# Fitting a nanobody to a strand and helix of an HSP70 12A-like protein

The surface this binder covers consists of a beta strand, a helix and the loop between them, offering backbone hydrogen bonds, hydrophobic side chains and positive charges. It belongs to a heat shock 70 kDa protein 12A-like protein from Percomorphaceae. We have no binding measurements: every structure and outcome here comes from computation.

The target sequence: MGDSYIIAIDFGTAYSGYAFSMTPKEKQIEPFLKRWGKELGLDTPKTPTCILFNEEEEFLKFGYEAKTTYTNMRGEAAREHYFFEAFKMALYGTTLNRDVMIKAANGKSMKALKIFTEALRYLKEDALETISAKTGRKFIASDFTWVLTVPAIWDPSAKQFMREAATQAVL

The starting nanobody: EVQLVESGGGLVQAGGSLRLSCAASGSISNAEEIGWYRQAPGKQRVVVASILLKRIYIYSNSVKGRFTISRDNAKNTVYLQMNSLKPEDTAVYYCWLELTPTLEYWGQGTQVTVSS

The predicted pose of the binder on its target:
């Protein structure tokens, strides 16, 4: 048995999170479950599946921070930003491909593939930074085995969609 | 040309376990993705579990925590360990291999039947 460096991402419909386990050689280390929301006085095992983009469709924030930032926006700012929550539900029953669009709270649409890619990238980068802070070491995605889940009703196109998103996020 | 042969299916009572094997006729070490799909009667074929780029393990949320996919490159074999089986797991299970995005192979399938 070699080293076991595993990150499990729970990319859920309403809430998302991750846990990791590092088992260098002959020692088992207890899994670490990332906790969220401390800046809001919370301590939850997952953060809302929410994502915020600016008017140029560039990623800004995910989770609690995305929701808080968006709900504090007023007027033109709110109409110009793309905010998505629970966006995986929009894709149930849809044949997924590179061209599927999801409607943001402002009524404008973005490609689902980009939204999913940026969500996975955020979770990956947060995990790598958290692990680095706890261990004092630098890691890249390829140092880990990743575990992802997909909805049970997704057909081969949905699985291929998630494969492409994970690849673009450089997991 | 790669041929995939599944084995290990059968009849089992709910709560039981089965281990499926898929033997490949050629090397699987460079496959971009390898895994298992299943098809219940009257339903479309859906993903159960797969290994992408040797390091990304993908599971249907209906099987996470109960099923484990693994591979043995030296034996050109992929496995599916199925624990805590439920009647809803009844299906034909297909091994699937993708060497490139446009070159894939399917097994003929093995029946798994979970009785209540």
């Amino acid at each position: 048995m070699g080293d076991s460096y595993i990150i499990a991402i729970d990319f859920g419909t309403a809430y998302s999170g991750y846990a990791f386990s590092m088992t260098p050689k002959e020692k088992q280390i207890e899994p670490f479950l990332k906790r969220w929301g401390k800046e809001l006085g919370l301590d939850t095992p997952k953060t809302p599946t929410c994502i915020l983009f600016n008017e140029e469709e560039e990623f800004l924030k995910f989770g609690y921070e995305a929701k808080t930032t968006y709900t504090n926006m007023r007027g033109e700012a709110a109409r110009e930003h793309y905010f998505f929550e629970a966006f995986k539900m929009a894709l149930y029953g849809t044949t997924l491909n590179r061209d599927v669009m999801i409607k943001a709270a402002n009524g404008k649409s973005m490609k689902a593939l980009k939204i999913f890619t940026e969500a996975l990238r955020y979770l990956k980068e947060d995990a790598l930074e958290t692990i680095s802070a706890k261990t004092g070491r630098k890691f890249i995605a390829s140092d880990f085995t990743w575990v992802l889940t997909v909805p049970a009703i997704w057909d081969p196109s949905a699985k291929q969609f998630m494969r492409e998103a994970a690849t673009q996020a450089v997991l | 040309e790669v041929q995939l042969v599944e084995s290990g299916g059968g009849l089992v009572q709910a709560g039981g376990s089965l281990r499926l094997s898929c033997a490949a006729s050629g090397s699987i070490s460079n496959a971009e993705e390898i895994g298992w799909y299943r098809q219940a009667p009257g339903k479309q074929r859906v993903v159960v579990a797969s290994i992408l780029l040797k390091r990304i393990y993908i599971y249907s949320n209906s099987v996470k925590g109960r099923f484990t996919i693994s591979r043995d490159n030296a034996k050109n074999t992929v496995y599916l360990q199925m624990n805590s089986l439920k009647p809803e797991d009844t299906a034909v299970y297909y091994c699937w291999l993708e060497l490139t995005p446009t070159l894939e192979y399917w097994g003929q399938g093995t029946q798994v039947t979970v009785s209540s």

Numbering runs sequentially along each chain, without an antibody scheme. Residues numbered above 116 are the target's, and lower numbers are the binder's unless stated otherwise.

At the start, the binder's CDR2 loop pairs with the strand from Thr145 to Val150, while acidic residues in CDR1 and CDR3 face Lys159 and Arg163 on the helix. Each candidate is made from, and compared with, the best design so far.

## 1. L52Y + W96D

Leu52 in CDR2 rests against Arg163, and Trp96 in CDR3 against Lys159. Would you expect L52Y + W96D to loosen the binder's hold?

No, the predicted hold tightens, and both replacements carry forward. Tyr52 contacts Lys159 and Met162, while Asp96 forms a salt bridge with Lys159. Pairing that positive charge plausibly helps, though neither replacement is tested alone.

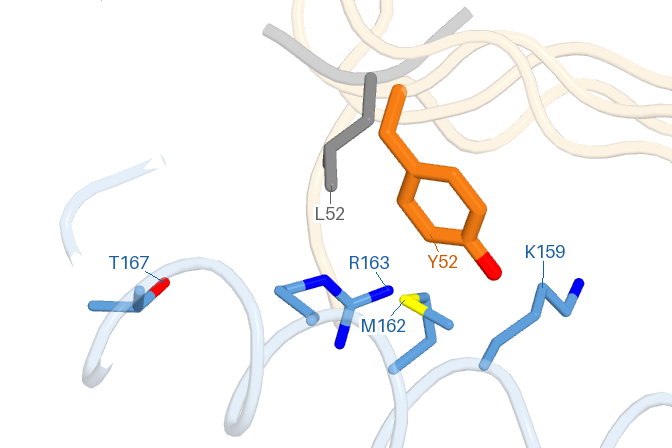
L52Y near target Lys159, Met162 and Arg163, with the old side chain gray, the new one orange and target residues blue. Each close-up shows one of several predicted models, with close polar atoms joined by dashes; the text goes by what most predictions agree on, which may be fewer bonds.

## 2. Y59I

Tyr59 touches Val147 and makes backbone hydrogen bonds with Leu148 and Val150. Does Y59I raise, lower or preserve binding?

It raises predicted binding, giving a new best design so far. Ile59 keeps the backbone bonds and now leans on Thr149. Isoleucine branches close to the backbone and favors strand geometry, which may suit this pairing.

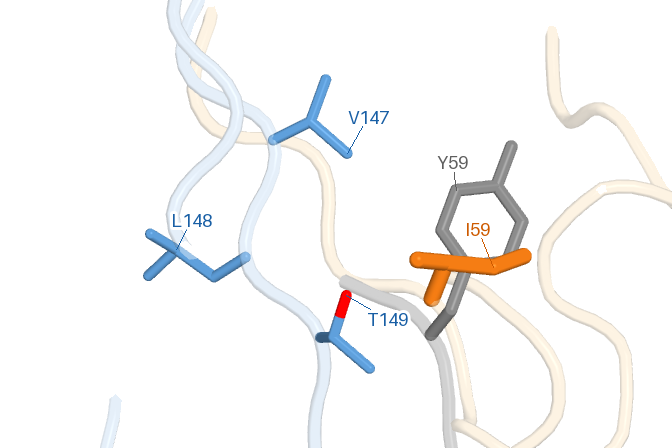
Y59I beside target Val147, Leu148 and Thr149.

## 3. I59Q + E98G

Ile59 pairs with the strand, and Glu98 in CDR3 forms salt bridges with Lys159 and Arg163. Is I59Q + E98G likely to strengthen binding?

No, it probably weakens it greatly, and the candidate is dropped. Gln59 only grazes Val150, and Gly98 makes no lasting contact. Both strand pairing and charge pairing suffer, so either could be responsible.

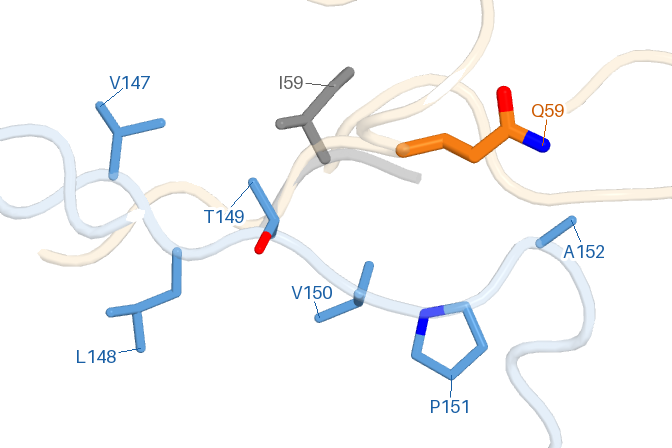
I59Q along the target from Val147 to Ala152.

## 4. Y52L + I58M

Tyr52 lies against Lys159, Met162 and Arg163, while Ile58 touches Leu148, Val150 and Met162. Would you expect Y52L + I58M to loosen the hold?

No, the modelled hold becomes much tighter, and this is now the best design so far, with Asp96 and Ile59 retained. The restored Leu52 reaches the same residues as the tyrosine. Met58 gives up Leu148 but adds Ala158 and Lys159, and Ile59 slips off Thr149. Flexible methionine may fill the space between strand and helix better, although its effect cannot be separated from the leucine's.

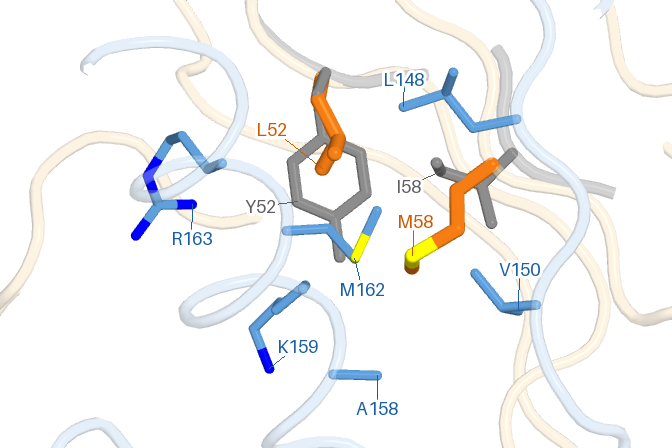
I58M and Y52L near target Val150, Ala158, Lys159, Met162 and Arg163.

## 5. E33I + Y57E

Glu33 in CDR1 touches Lys159. Tyr57 covers Thr145 and Val147, and its backbone bonds to Trp146 and Leu148. Does E33I + Y57E raise, lower or preserve binding?

It lowers computed binding, so neither replacement stays. Ile33 contacts Lys159 and Arg163, while Glu57 keeps the backbone bonds but loses Thr145. Removing an acid near the positive helix could cost something, as could taking a ring off the strand.

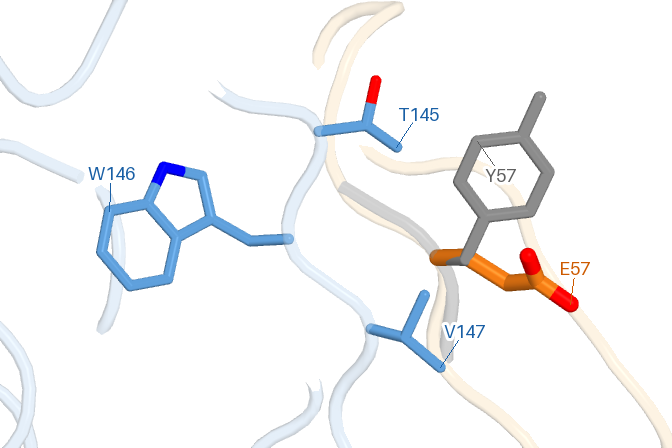
Y57E beside target Thr145, Trp146 and Val147.

## 6. R55M

Arg55 in CDR2 hydrogen bonds to the backbone of Ala141, Phe144 and Leu171, touches Ser142, and pairs its own backbone with Trp146. Is R55M likely to strengthen binding?

No, binding is predicted to fall sharply, and Arg55 stays. Met55 retains only the link to Trp146. Methionine is long but cannot donate side-chain hydrogen bonds, which suggests that arginine's polar tip anchors this end of the strand.

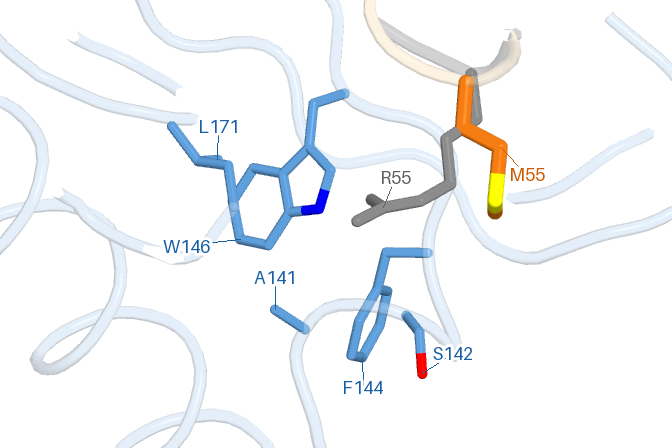
R55M among target Ala141, Ser142, Phe144, Trp146 and Leu171.

## 7. R55D + I56V

Next to Arg55 and its hydrogen bonds, Ile56 sits against Trp146 and Leu148. Would you expect R55D + I56V to loosen the hold?

Yes, the predicted hold is far looser, and the candidate is set aside. No reliable binding position emerges, so its contacts are unknown. Aspartate would be a poor partner for backbone carbonyls, and valine offers less hydrophobic surface.

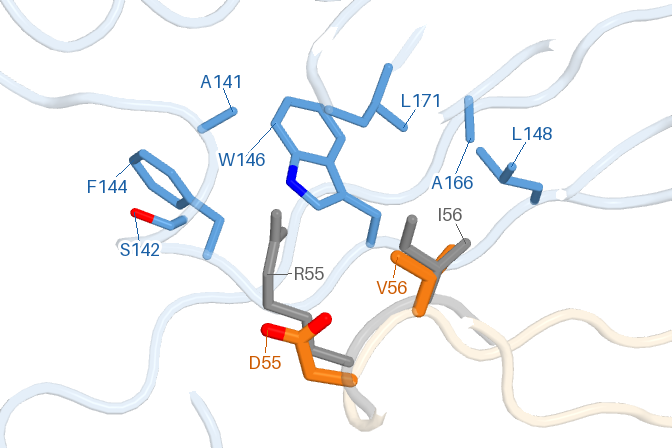
R55D and I56V laid onto the earlier design's pose, near target Phe144, Trp146, Leu148 and Leu171.

## 8. E33R

Glu33 lies against Lys159 on the helix. Does E33R raise, lower or preserve binding?

It lowers predicted binding severely, so Glu33 remains. The binder cannot be placed with confidence. A likely cause is repulsion, since arginine would bring another positive charge close to Lys159 and Arg163.

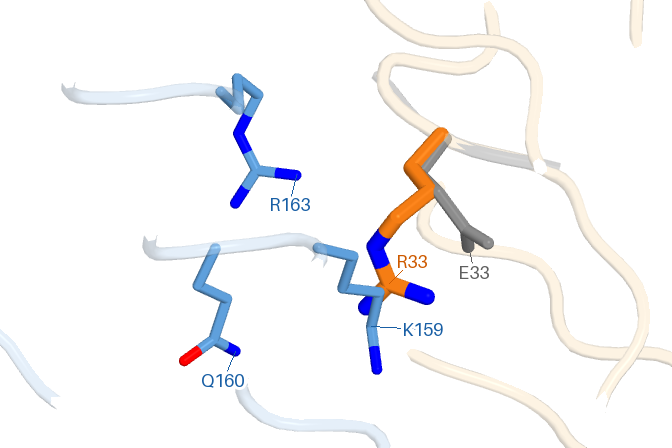
E33R laid onto the earlier design's pose, near target Lys159, Gln160 and Arg163.

## 9. L53Y + Y57F

Leu53 in CDR2 touches Arg163, and Tyr57 lies over Thr145 and Val147 while pairing with the strand. Is L53Y + Y57F likely to strengthen binding?

No, it probably weakens it a great deal, and both replacements are discarded. Tyr53 and Phe57 keep their predecessors' partners. Elsewhere, Glu32, Leu52 and Met58 each lose some packing against the helix, while Glu33 and Glu98 gain salt bridges to Lys159. These mixed shifts do not clearly explain so large a drop.

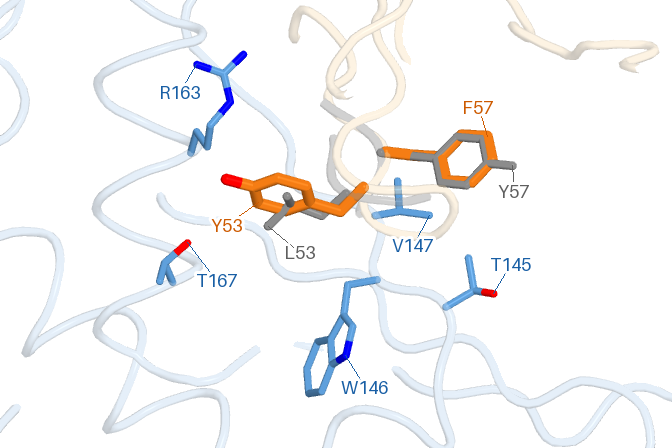
Y57F and L53Y near target Thr145, Val147, Arg163 and Thr167.

## 10. R55S + E104Q

Arg55 bonds to the target backbone at Ala141, Phe144 and Leu171, and Glu104 in CDR3 forms a salt bridge with Lys159. Would you expect R55S + E104Q to loosen the hold?

Yes, it loosens in the prediction, and the best design so far stands. Ser55 keeps only the Trp146 backbone bond, and Gln104 hardly meets Lys159. Serine seems too short to stand in for arginine, and glutamine lacks the charge for a salt bridge.

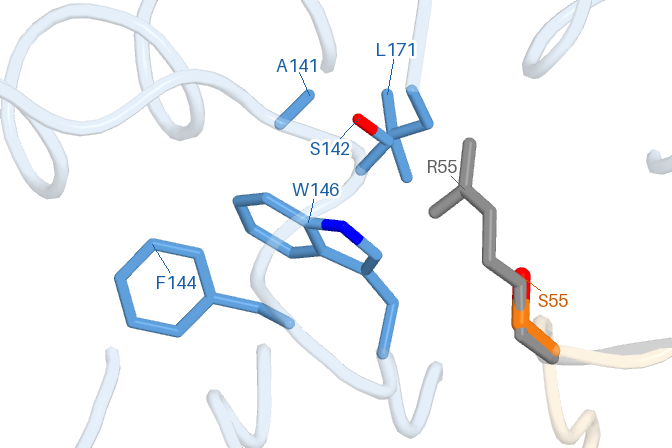
R55S near target Ala141, Ser142, Phe144, Trp146 and Leu171.

## 11. R55Q + Y57N

Arg55 and Tyr57 both pair with Trp146, and their side chains reach Phe144 and Val147 respectively, among other neighbors. Does R55Q + Y57N raise, lower or preserve binding?

It lowers computed binding by a wide margin and is not kept. No dependable complex is found. Losing arginine's tip and tyrosine's ring together may leave the strand pairing with too little support.

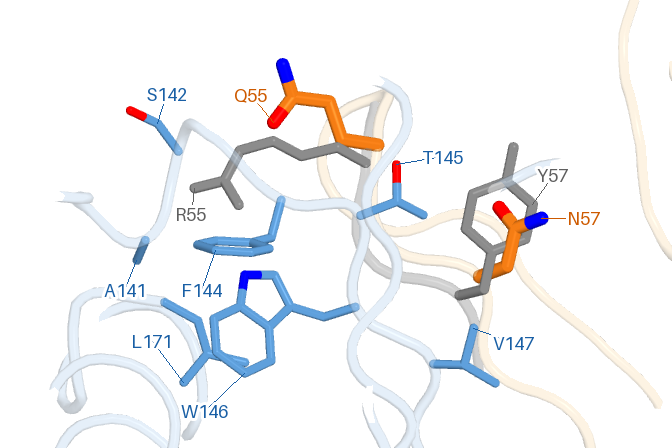
R55Q and Y57N laid onto the earlier design's pose, near target Ala141, Phe144 to Val147, and Leu171.

## 12. R55Q + D96S

Arg55 bonds to the target backbone at one end of the strand, while Asp96 pairs with the charge of Lys159. Is R55Q + D96S likely to strengthen binding?

No, it probably weakens it, so the original residues stay. Gln55 holds only Trp146, and Ser96 makes a hydrogen bond to Lys159 in place of the salt bridge. Glutamine does allow a defined complex here, hinting that Y57N contributes to the previous candidate's result.

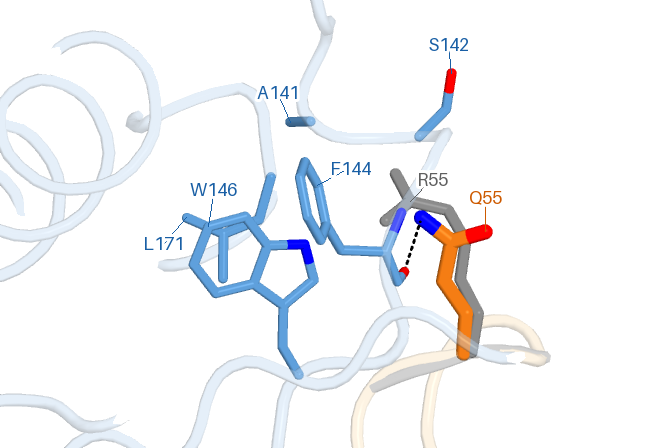
R55Q beside target Ala141, Ser142, Phe144, Trp146 and Leu171.

## 13. I56E + D96E

Ile56 nestles against Trp146 and Leu148, and Asp96 forms its salt bridge with Lys159. Would you expect I56E + D96E to loosen the hold?

Yes, the modelled hold is much looser, and the candidate goes no further. The binder sits differently, with Glu56 on the target's Thr44 and Glu96 lacking a consistent partner. A charge on a hydrophobic patch is a plausible cause, though the longer acid at 96 may also matter.

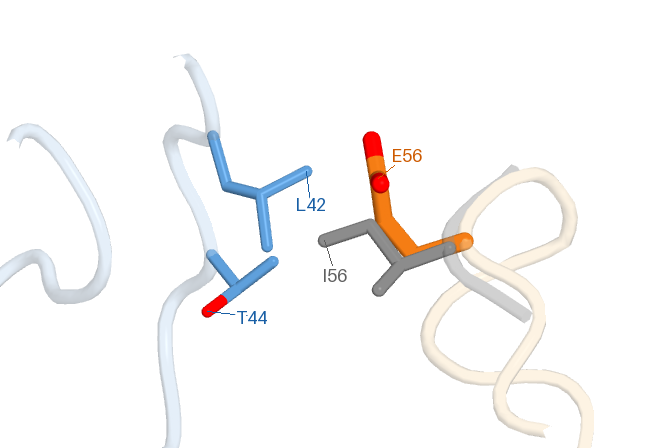
I56E near target Leu42 and Thr44, with the old binder laid onto the new pose.

## 14. L52W + R55K

Leu52 fits against Lys159, Met162 and Arg163, while Arg55 reaches the backbone of Ala141, Phe144 and Leu171. Does L52W + R55K raise, lower or preserve binding?

It lowers predicted binding steeply, and neither replacement is adopted. Trp52 leaves Lys159 and Met162, touching Arg163 and Thr167. Lys55 keeps the Trp146 bond but trades arginine's other hydrogen bonds for one to Ser142 and a salt bridge with the target's Asp3. Tryptophan may be too bulky, and positive charge alone does not appear to reproduce arginine's contacts.

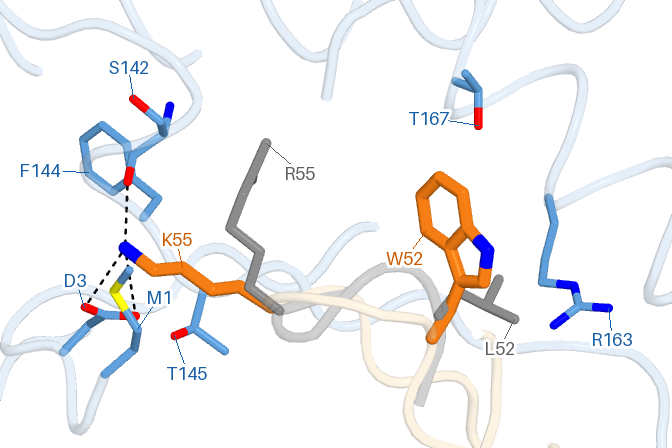
R55K and L52W near target Asp3, Ser142, Phe144, Arg163 and Thr167.

## 15. I59M

Ile59 makes backbone hydrogen bonds with Leu148 and Val150. Is I59M likely to strengthen binding?

No, it probably weakens it substantially, and Ile59 stays. Met59 keeps those bonds, yet Arg55 loses Ala141 and Phe144, and Leu52 loses Lys159. Glu33 and Glu98 gain salt bridges to Lys159, apparently without compensating. Isoleucine may shape the strand better than methionine, glutamine or tyrosine, none of which branches so near the backbone.

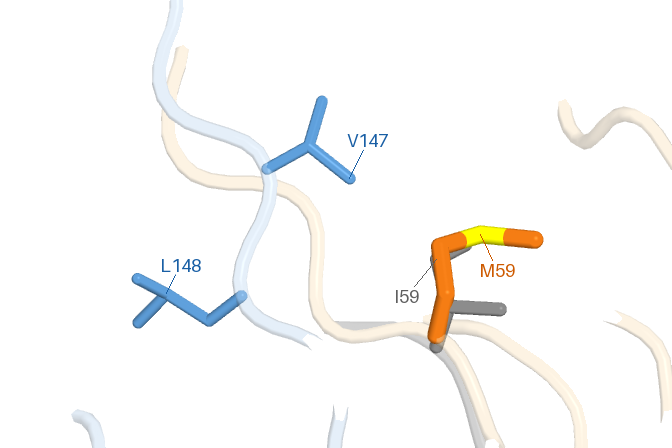
I59M beside target Val147 and Leu148.

## What this target wants from a binder

The best design overall is candidate 4, which carries I58M, Y59I and W96D and is predicted to bind far better than the start, with a confidently modelled interface.

Its sequence: EVQLVESGGGLVQAGGSLRLSCAASGSISNAEEIGWYRQAPGKQRVVVASILLKRIYMISNSVKGRFTISRDNAKNTVYLQMNSLKPEDTAVYYCDLELTPTLEYWGQGTQVTVSS

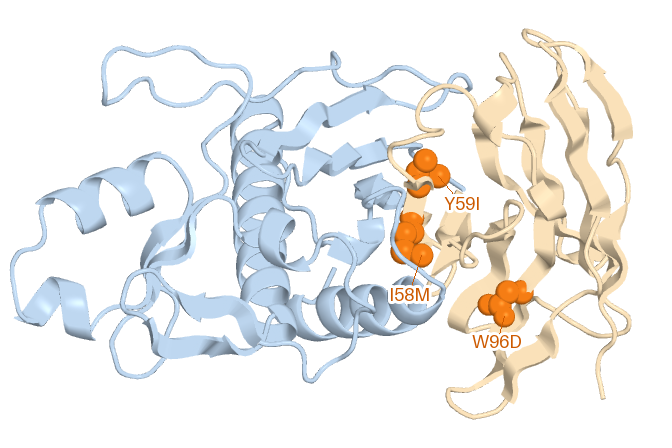
The final complex, with the target pale blue, the binder pale orange and side chains that differ from the start as orange spheres.

The predictions favor a CDR2 that pairs with the target strand through positions 55, 57 and 59. They prefer arginine at 55 for its hydrogen bonds to the target backbone, and isoleucine at 59. Evidence from paired replacements also supports hydrophobic Ile56, Tyr57 over the strand, Met58 between strand and helix, and leucines at 52 and 53.

Facing Lys159 and Arg163, the predictions favor acidic side chains: Asp96, along with glutamates at 32, 33, 98 and 104, though Glu32 is never varied. Framework contacts around Trp154 and Pro156 complete the interface and are also untested.

The clearest things to avoid are a positive charge at 33, loss of Arg55 and methionine at 59. Charge at 56 and bulky rings at 52 or 53 also look unfavorable, though they are tried only alongside other replacements.